How does a binder grip the face of a beta sheet, where aromatic and aliphatic side chains lie among polar ones? It must cover the oily surfaces while leaving the polar groups with hydrogen-bond partners. That is the problem posed by this site on a DUF4183 domain-containing protein from Bacillales, and the binder here is a nanobody.

Target sequence: MPPVPPSPRLLRVETFQYTTVSDGIKRIYTNEDRYLEYGSTNILNPTTVSYVNLFVNGMLQPSSLYEVEEGRLTLLPSAGPVPDRGVPLVLQFIKILNRG

Starting nanobody: QVQLVESGGGLVQPGGSLRLSCAASGFSDSGYTVILMGWFRQAPGQGLEAVAAIFNNDGKTYYADSVKGRFTISRDNSKNTLYLQMNSLRAEDTAVYYCAALETSVSNLSEISVYWGQGTLVTVSS

In silico complex, binder last:
């Protein structure tokens, strides 16, 4: 039978977060929109991480509703209306590292 | 509390097939969200290898190069169960296979919790 589950040190997950707030109008967000007081990074190049998530008001968004490239987040028209002014937008960048 | 229970491992001849199952329960109703589920494996004396994953935001899948075309990951949300169909098995696939789930705190997205099953042994041998 297999032993106990792998310890957390066998799989290392790093996260980086770009944080901004909707102005109620625009769909395109850049590095200049980041909220440094929340520890926001720039919008990372998606090819340098394992996985990218967008949270709008704490809700995980299907990836078909937005596009990400280095320095740019675009909320697609398929996402519906622009979020209300004051709604937080967070890109979560996840890097999965094996320790081996 | 999140629990992952694997089943379906066993002894199989090269070229054979197995289907692994991972029954999941206990995911938080609030404050956390599952961002991916996947299968990892560890052969004797080797490091942990990511085998396959399903990403929660769009259902896209990832496969290690060594298993592409032979393994298929799938999920049945009605049963809260993750599957790994393993075809054309080779001796090199011998390993303990672990189901894993990653959750993130919606109030602190730097917080990632990793949950593991107990593992199920797959042995591919003549």
């Amino acid at each position: 039978m297999p032993p106990v589950p792998p310890s957390p040190r066998l799989l290392r997950v790093e996260t980086f977060q770009y944080t901004t707030v909707s102005d109620g109008i625009k769909r395109i967000y850049t590095n200049e929109d980041r909220y440094l007081e929340y520890g926001s990074t720039n919008i990372l190049n998606p090819t340098t991480v394992s996985y990218v998530n967008l949270f709008v008001n704490g809700m995980l968004q299907p990836s078909s509703l937005y596009e990400v490239e280095e320095g740019r987040l675009t909320l697609l028209p398929s996402a519906g209306p622009v979020p209300d002014r004051g709604v937080p937008l967070v890109l979560q960048f996840i890097k999965i590292l094996n320790r081996g | 509390q999140v629990q992952l229970v694997e089943s379906g491992g066993g002894l199989v001849q090269p070229g054979g097939s197995l289907r692994l199952s991972c029954a999941a329960s206990g995911f938080s109703d609030s404050g956390y969200t599952v961002i991916l589920m996947g299968w990892f494996r560890q052969a004797p004396g080797q490091g942990l290898e990511a085998v396959a994953a399903i990403f929660n935001n769009d259902g896209k899948t990832y496969y290690a190069d060594s298993v592409k075309g032979r393994f298929t990951i799938s999920r049945d949300n009605s049963k809260n169960t993750l599957y790994l169909q393993m075809n054309s098995l080779r001796a090199e696939d011998t390993a303990v296979y672990y189901c894993a789930a990653l959750e993130t705190s919606v109030s602190n997205l730097s917080e990632i919790s990793v949950y593991w099953g107990q593992g199920t042994l797959v042995t591919v041998s003549s």

All structures and binding effects below come from computation, not from experiment. Residues are numbered sequentially along each chain rather than by an antibody scheme. Replacements are always in the binder, and each trial is compared with the parent sequence, meaning the best design so far.

The first trial puts leucine in place of Phe55 in CDR2, and aspartate in place of both Ser113 and Val114 in CDR3. Binder Phe55 rests against target Tyr51, Ser113 has no steady partner, and Val114 grazes target Leu11 and Val13. Given these replacements, the variant is expected to fall short of the parent in binding. No reliable bound structure emerges. Losing an aromatic ring or bringing charge near oily residues could be responsible.

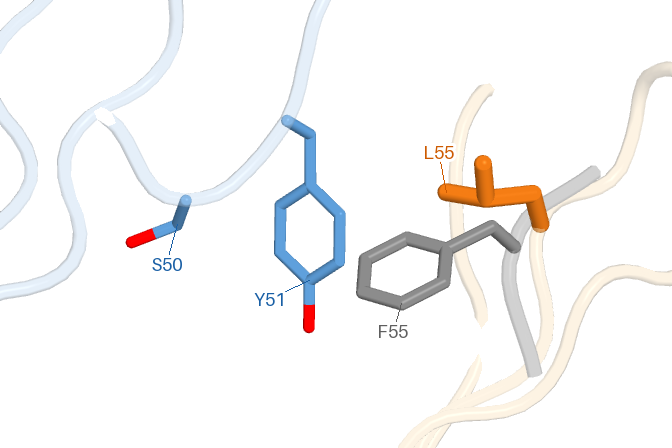
Leucine (orange) in place of binder Phe55 (gray), with target Ser50 and Tyr51 (blue). The close-ups each come from a single predicted structure, whose polar contacts are dashed; some don't hold up in repeat predictions, and the text doesn't count them.

The second trial puts methionine in place of Ile35, glutamate in place of Asp58 and phenylalanine in place of Leu109. Ile35, in CDR1, touches target Ile94, and Asp58, in CDR2, hydrogen-bonds to target Ser63. Leu109, in CDR3, sits among target Gln17, Phe55, Val90 and Gln92. The variant shows much poorer predicted binding. Its contacts are uncertain, but all three side chains grow, so crowding is plausible.

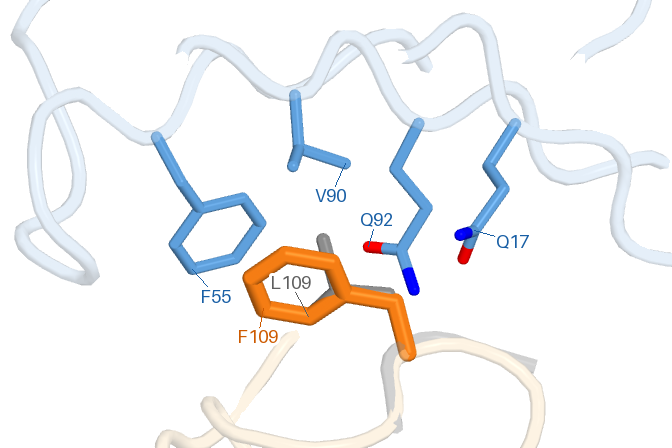
Phenylalanine in place of Leu109, with target Gln17, Phe55, Val90 and Gln92.

Next come valine in place of Ile35, leucine in place of Phe55 and isoleucine in place of Asn57. The first two positions touch target Ile94 and Tyr51 respectively, while Asn57, in CDR2, hydrogen-bonds to target Tyr51, Asn53 and the Val52 backbone. In a word, the prediction is neutral, and the parent stays. The binder shifts, leaving Val35 and Leu55 with only glancing contacts, while Ile57 lies against target Leu60, Gln61 and Pro62. New packing may offset the lost hydrogen bonds.

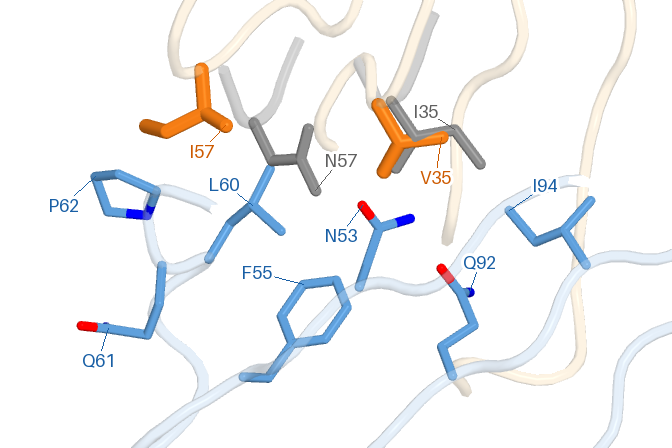
Isoleucine in place of Asn57 and valine in place of Ile35, with target Leu60, Gln61, Pro62 and Ile94.

The fourth trial puts isoleucine in place of Thr33, a CDR1 residue lying on target Phe55, and tyrosine in place of Leu102, a CDR3 residue that brushes target Val13. Versus the parent, this variant is probably the weaker binder. It cannot be placed reliably on the target, so the contacts offer no explanation.

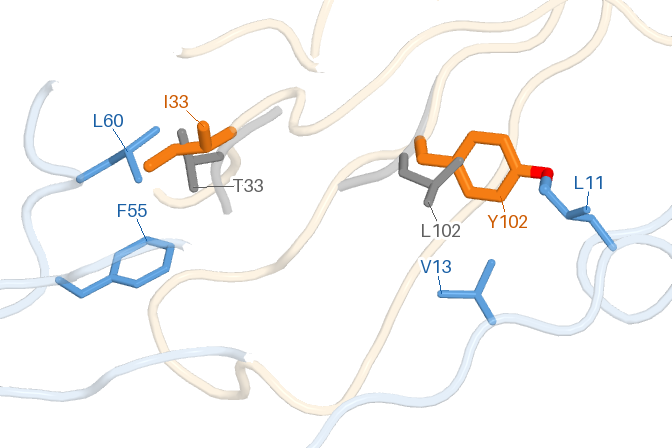
Isoleucine in place of Thr33 and tyrosine in place of Leu102, with target Leu11, Val13, Phe55 and Leu60.

Now take tyrosine in place of Phe55, beside target Tyr51, and isoleucine in place of Leu109, whose backbone hydrogen-bonds to target Gln92. Given this pair, binding is expected to fall below the parent's. The bound arrangement is unresolved. Both replacements look conservative, but an added hydroxyl or a branch nearer the backbone may spoil a close fit.

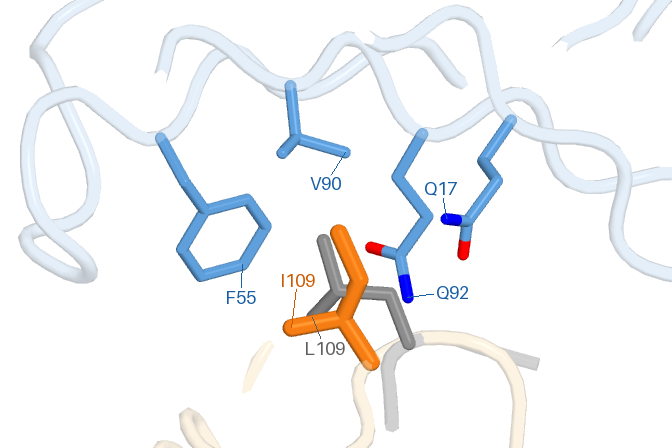
Isoleucine in place of Leu109, with target Gln17, Phe55, Val90 and Gln92.

The sixth trial combines methionine in place of Thr33 with tyrosine in place of Phe55. The old residues meet target Phe55 and Tyr51 respectively. The variant shows poorer computed binding and yields no dependable complex. Tyrosine at position 55 is a suspect, having appeared in two weaker variants, but neither tests it alone.

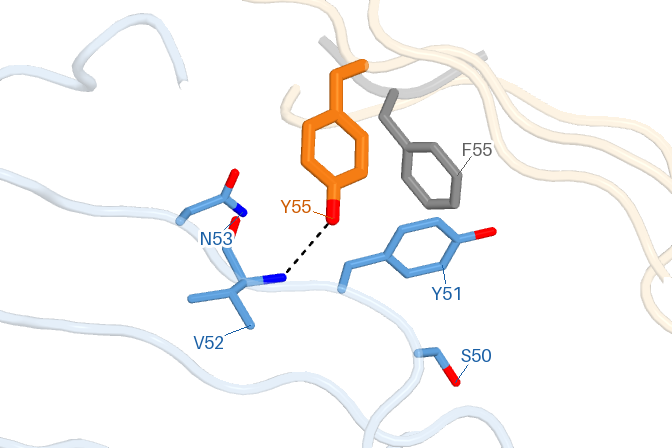
Tyrosine in place of binder Phe55, with target Ser50, Tyr51, Val52 and Asn53.

The seventh trial puts threonine in place of Ile35, tyrosine in place of Asp58 and glycine in place of Ser110. Ile35 contacts target Ile94, Asp58 bonds to target Ser63, and Ser110, in CDR3, skims target Thr15 and Gln17. Summed up in a word, the prediction is worse. With no trustworthy structure, we cannot separate added polarity at 35, bulk at 58 and flexibility at 110.

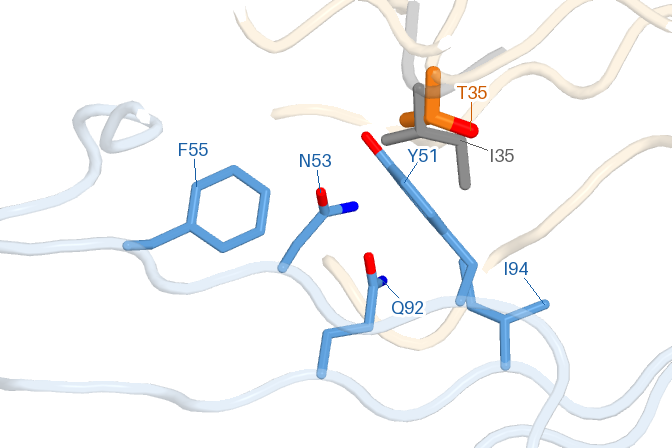
Threonine in place of Ile35, with target Asn53, Phe55, Gln92 and Ile94.

The eighth trial puts valine in place of Thr33, glutamine in place of Glu103 and proline in place of Leu109. Thr33 and Leu109 both touch target Phe55, whereas Glu103, in CDR3, has no lasting contact. Versus the parent, this variant is predicted to be the stronger binder, and it becomes the parent sequence.

Val33 stays on target Phe55, and Gln103 remains unengaged. Pro109 covers target Phe55 and Val90 and keeps the backbone hydrogen bond to target Gln92. As the binder shifts, its Phe55 reaches target Ile94, Asn57 bonds to the target Gln61 backbone, and Asp58 bonds to target Tyr51. Proline may stiffen the loop in a useful shape, and valine may suit an aromatic neighbor, though neither is isolated here.

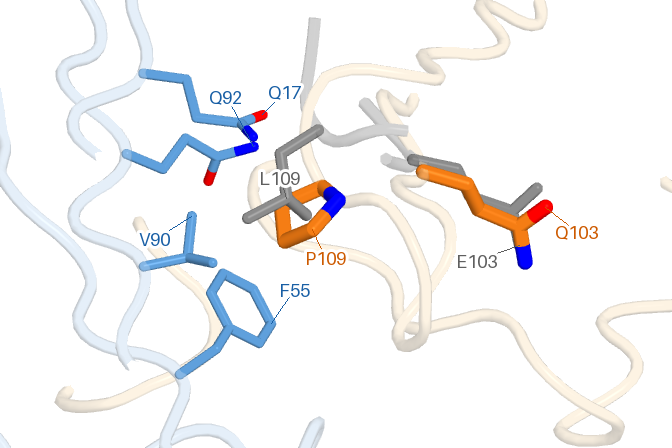
Proline in place of Leu109 and glutamine in place of Glu103, with target Gln17, Phe55, Val90 and Gln92.

The ninth trial puts tyrosine in place of Leu102, glutamate in place of Gln103 and leucine in place of Pro109. Leu102 now rests on target Leu11 and Val13, Gln103 has no steady partner, and Pro109 meets target Phe55 and Val90. Given these replacements, the variant is expected to bind less well than the parent. Tyr102 retains only target Val13. Leu109 keeps proline's contacts, but the binder moves and its Thr104 leaves target Phe55, suggesting a less favorable seating of CDR3.

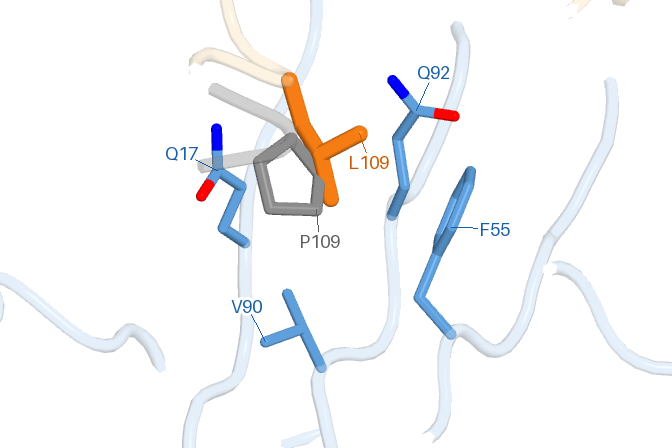
Leucine in place of Pro109, with target Gln17, Phe55, Val90 and Gln92.

The tenth trial pairs isoleucine in place of Val33 with leucine in place of Pro109, both at positions touching target Phe55. The variant shows poorer modelled binding. Ile33 adds target Leu60 and Leu109 adds target Gln17, yet binder Phe55, Tyr62 and Thr104 lose their packing against target Ile94, Ile96 and Phe55 respectively. Local gains may be outweighed by losses elsewhere.

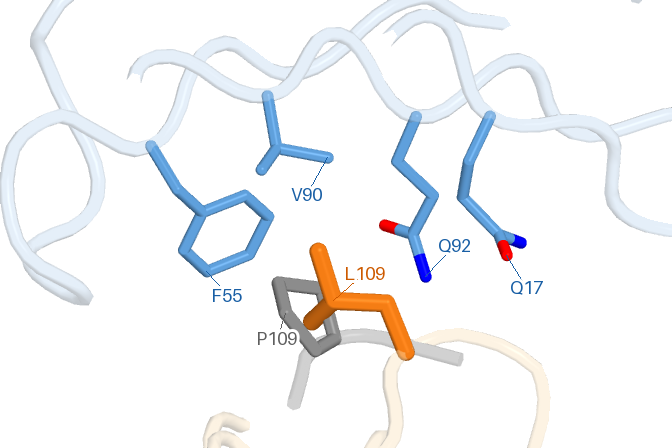
Leucine in place of Pro109, among target Gln17, Phe55, Val90 and Gln92.

The eleventh trial keeps Gln103 while putting tyrosine in place of Leu102, beside target Leu11 and Val13, and leucine in place of Pro109, beside target Phe55 and Val90. The one-word prediction is worse. Tyr102 hydrogen-bonds to the target Leu11 backbone, but the binder shifts and Val114 loses that residue. Removing proline is common to these three weaker variants, which points toward its importance.

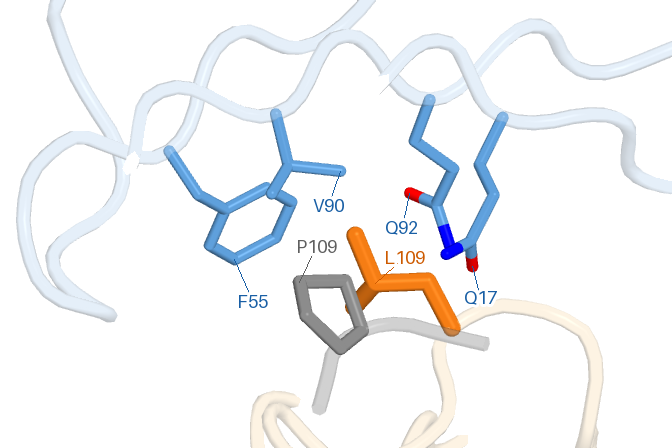
Leucine in place of Pro109, beside target Gln17, Phe55, Val90 and Gln92.

Consider next glutamate in place of both Tyr62 and Ile112. Tyr62, in CDR2, lies on target Ile96, and Ile112, in CDR3, on target Thr15. Versus the parent, this variant is predicted to be a far weaker binder. No credible complex results. A likely reason is the cost of stripping water from carboxylates against uncharged partners.

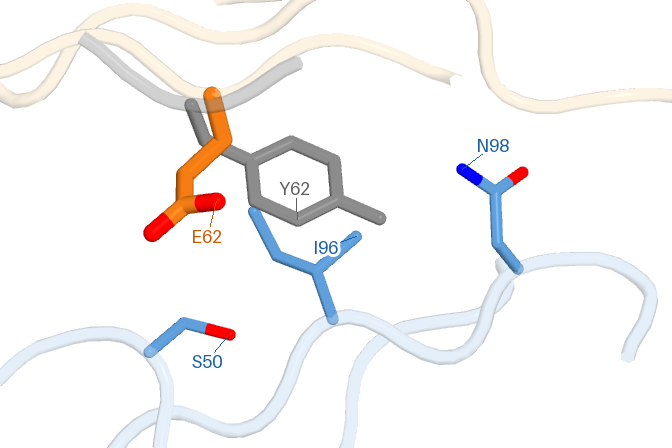
Glutamate in place of Tyr62, with target Ser50, Ile96 and Asn98.

The thirteenth trial puts isoleucine in place of Val33, which touches target Phe55, and tyrosine in place of Leu102, which touches target Leu11 and Val13. Given this pair, the variant is expected to surpass the parent in binding, and both replacements carry forward. Ile33 spans target Phe55 and Leu60, while Tyr102 keeps both of leucine's partners, so the larger residues may cover more oily surface. The same two residues fare worse in the fourth trial, alongside Leu109 and Glu103. Their value apparently depends on context, most plausibly on Pro109.

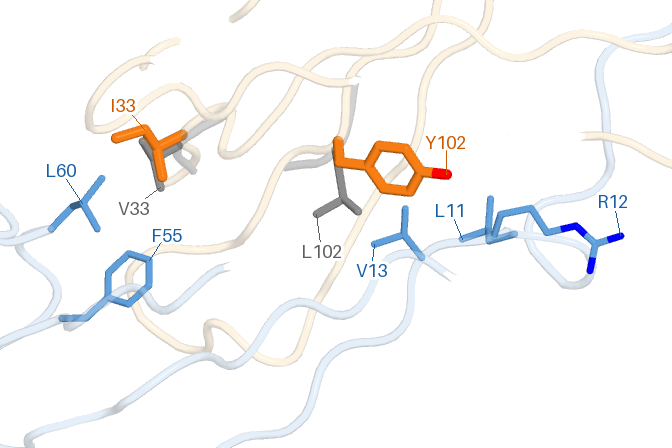
Tyrosine in place of Leu102 and isoleucine in place of Val33, with target Leu11, Val13, Phe55 and Leu60.

The fourteenth trial puts leucine in place of Tyr102, which covers target Leu11 and Val13, and threonine in place of Ser113, which lacks a steady partner. The variant shows poorer predicted binding. Leu102 holds only target Val13, and binder Arg41 comes near the similarly charged target Arg99. Since Thr113 remains unengaged, losing the tyrosine is the likelier cause.

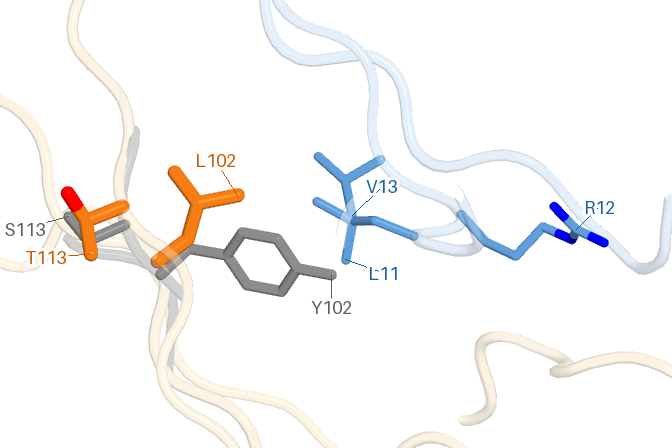
Leucine in place of Tyr102 and threonine in place of Ser113, with target Leu11, Arg12 and Val13.

Next are glycine in place of Asp58, which hydrogen-bonds to target Tyr51, and leucine in place of Val106, a CDR3 residue resting on target Gly58. In a word, the prediction is worse, and by a wide margin. The new contacts cannot be established. Glycine removes a bonding side chain and leucine may crowd the target loop, so either could contribute.

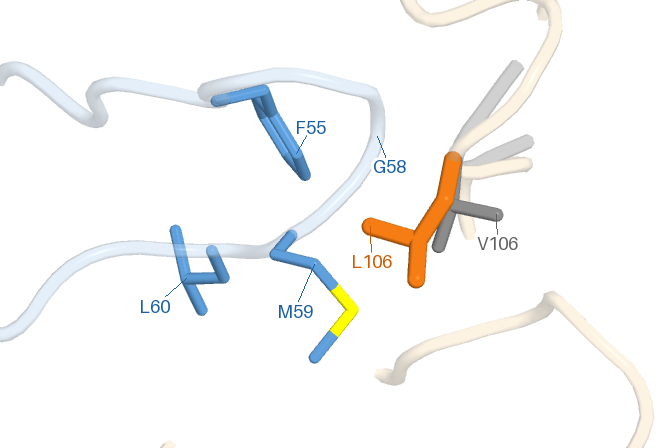
Leucine in place of Val106, overlaid on the parent's pose, with target Phe55, Gly58, Met59 and Leu60.

The sixteenth trial puts methionine in place of both Asn57 and Lys60 in CDR2. Both old residues touch target Tyr51, and Asn57 also meets target Leu60 and bonds to the target Gln61 backbone. Versus the parent, the variant is modelled as much the weaker binder. Met60 keeps target Tyr51, while Met57 lies on target Leu60 and Pro62 without the hydrogen bond. Elsewhere, Ile35 leaves target Ile94 and Thr104 loses its bond to target Gln92. Because the third trial tolerates isoleucine at 57, these wider losses may matter as much as the lost polarity.

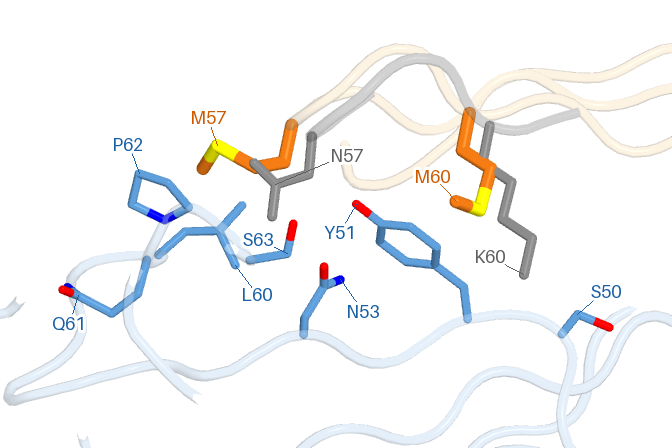
Methionine in place of Asn57 and Lys60, with target Tyr51, Leu60, Gln61 and Pro62.

The seventeenth trial puts serine in place of Val106, beside target Gly58, and methionine in place of Val114, which contacts target Pro8 and Leu11. Given these replacements, binding is expected to fall short of the parent's. Ser106 gains a hydrogen bond to the target Gly58 backbone, while Met114 moves to target Leu10. The new bond may not repay the loss of the valines' compact fit.

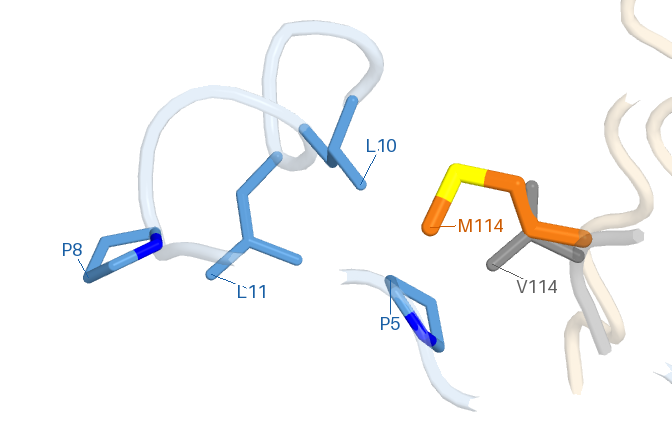
Methionine in place of Val114, with target Pro5, Pro8, Leu10 and Leu11.

The eighteenth trial puts asparagine in place of Tyr62 and glutamate in place of Gln103. Tyr62 touches target Ile96 and hydrogen-bonds to target Asn98, while Gln103 has no steady contact. The variant shows better predicted binding, and both replacements are kept. Asn62 retains target Ile96 without the hydrogen bond, and Glu103 gains no partner, so the contacts do not explain the improvement.

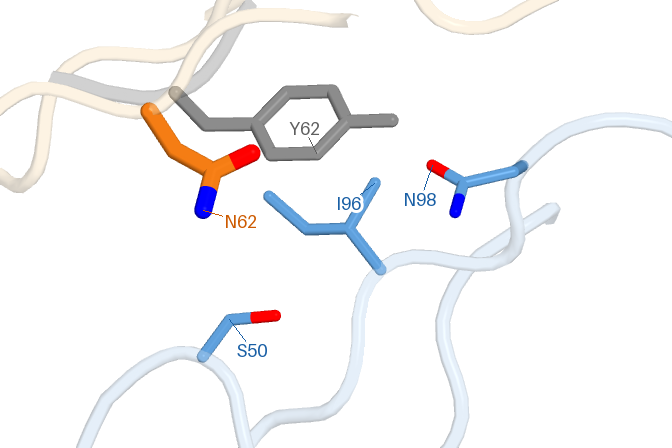
Asparagine in place of Tyr62, with target Ser50, Ile96 and Asn98.

This variant is the best of the series and is predicted to bind far better than the start. It differs by Ile33, Asn62, Tyr102 and Pro109, position 103 having returned to glutamate.

Final nanobody: QVQLVESGGGLVQPGGSLRLSCAASGFSDSGYIVILMGWFRQAPGQGLEAVAAIFNNDGKTNYADSVKGRFTISRDNSKNTLYLQMNSLRAEDTAVYYCAAYETSVSNPSEISVYWGQGTLVTVSS

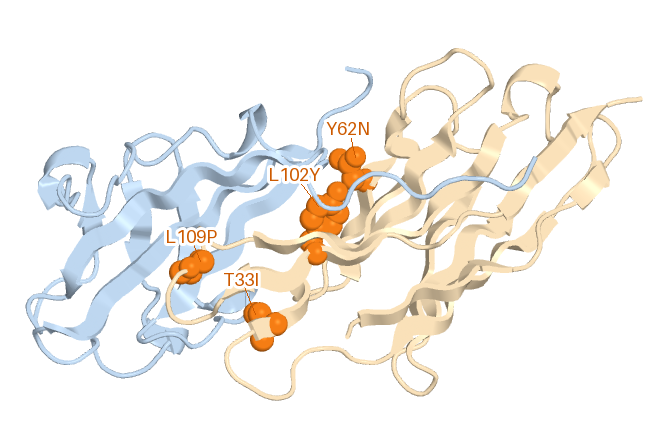
The final complex, with the target pale blue, the binder pale orange and side chains that differ from the start as orange spheres.

What, then, does this target want? The predictions favor close nonpolar packing around target Phe55, supplied by binder Ile33 and Pro109, with Thr104 and the Pro109 backbone hydrogen-bonding to target Gln92. With that proline present, they favor tyrosine at 102 over target Leu11 and Val13. Binder Ile35 and Phe55 cover target Ile94, while binder Phe55, Asn57, Asp58 and Lys60 surround target Tyr51 with aromatic and polar groups. Neutral Asn62 meets target Ile96, and compact aliphatic residues remain at 106, 112 and 114. Framework Tyr98 and Trp116 hold the target's proline-rich N-terminal stretch, although no trial varies them.

The predictions disfavor variants that return leucine to 109, put acidic side chains at 62, 112 or 114, or disturb several CDR2 contacts without compensation. Every trial changes several residues, so these preferences are best read as applying to combinations.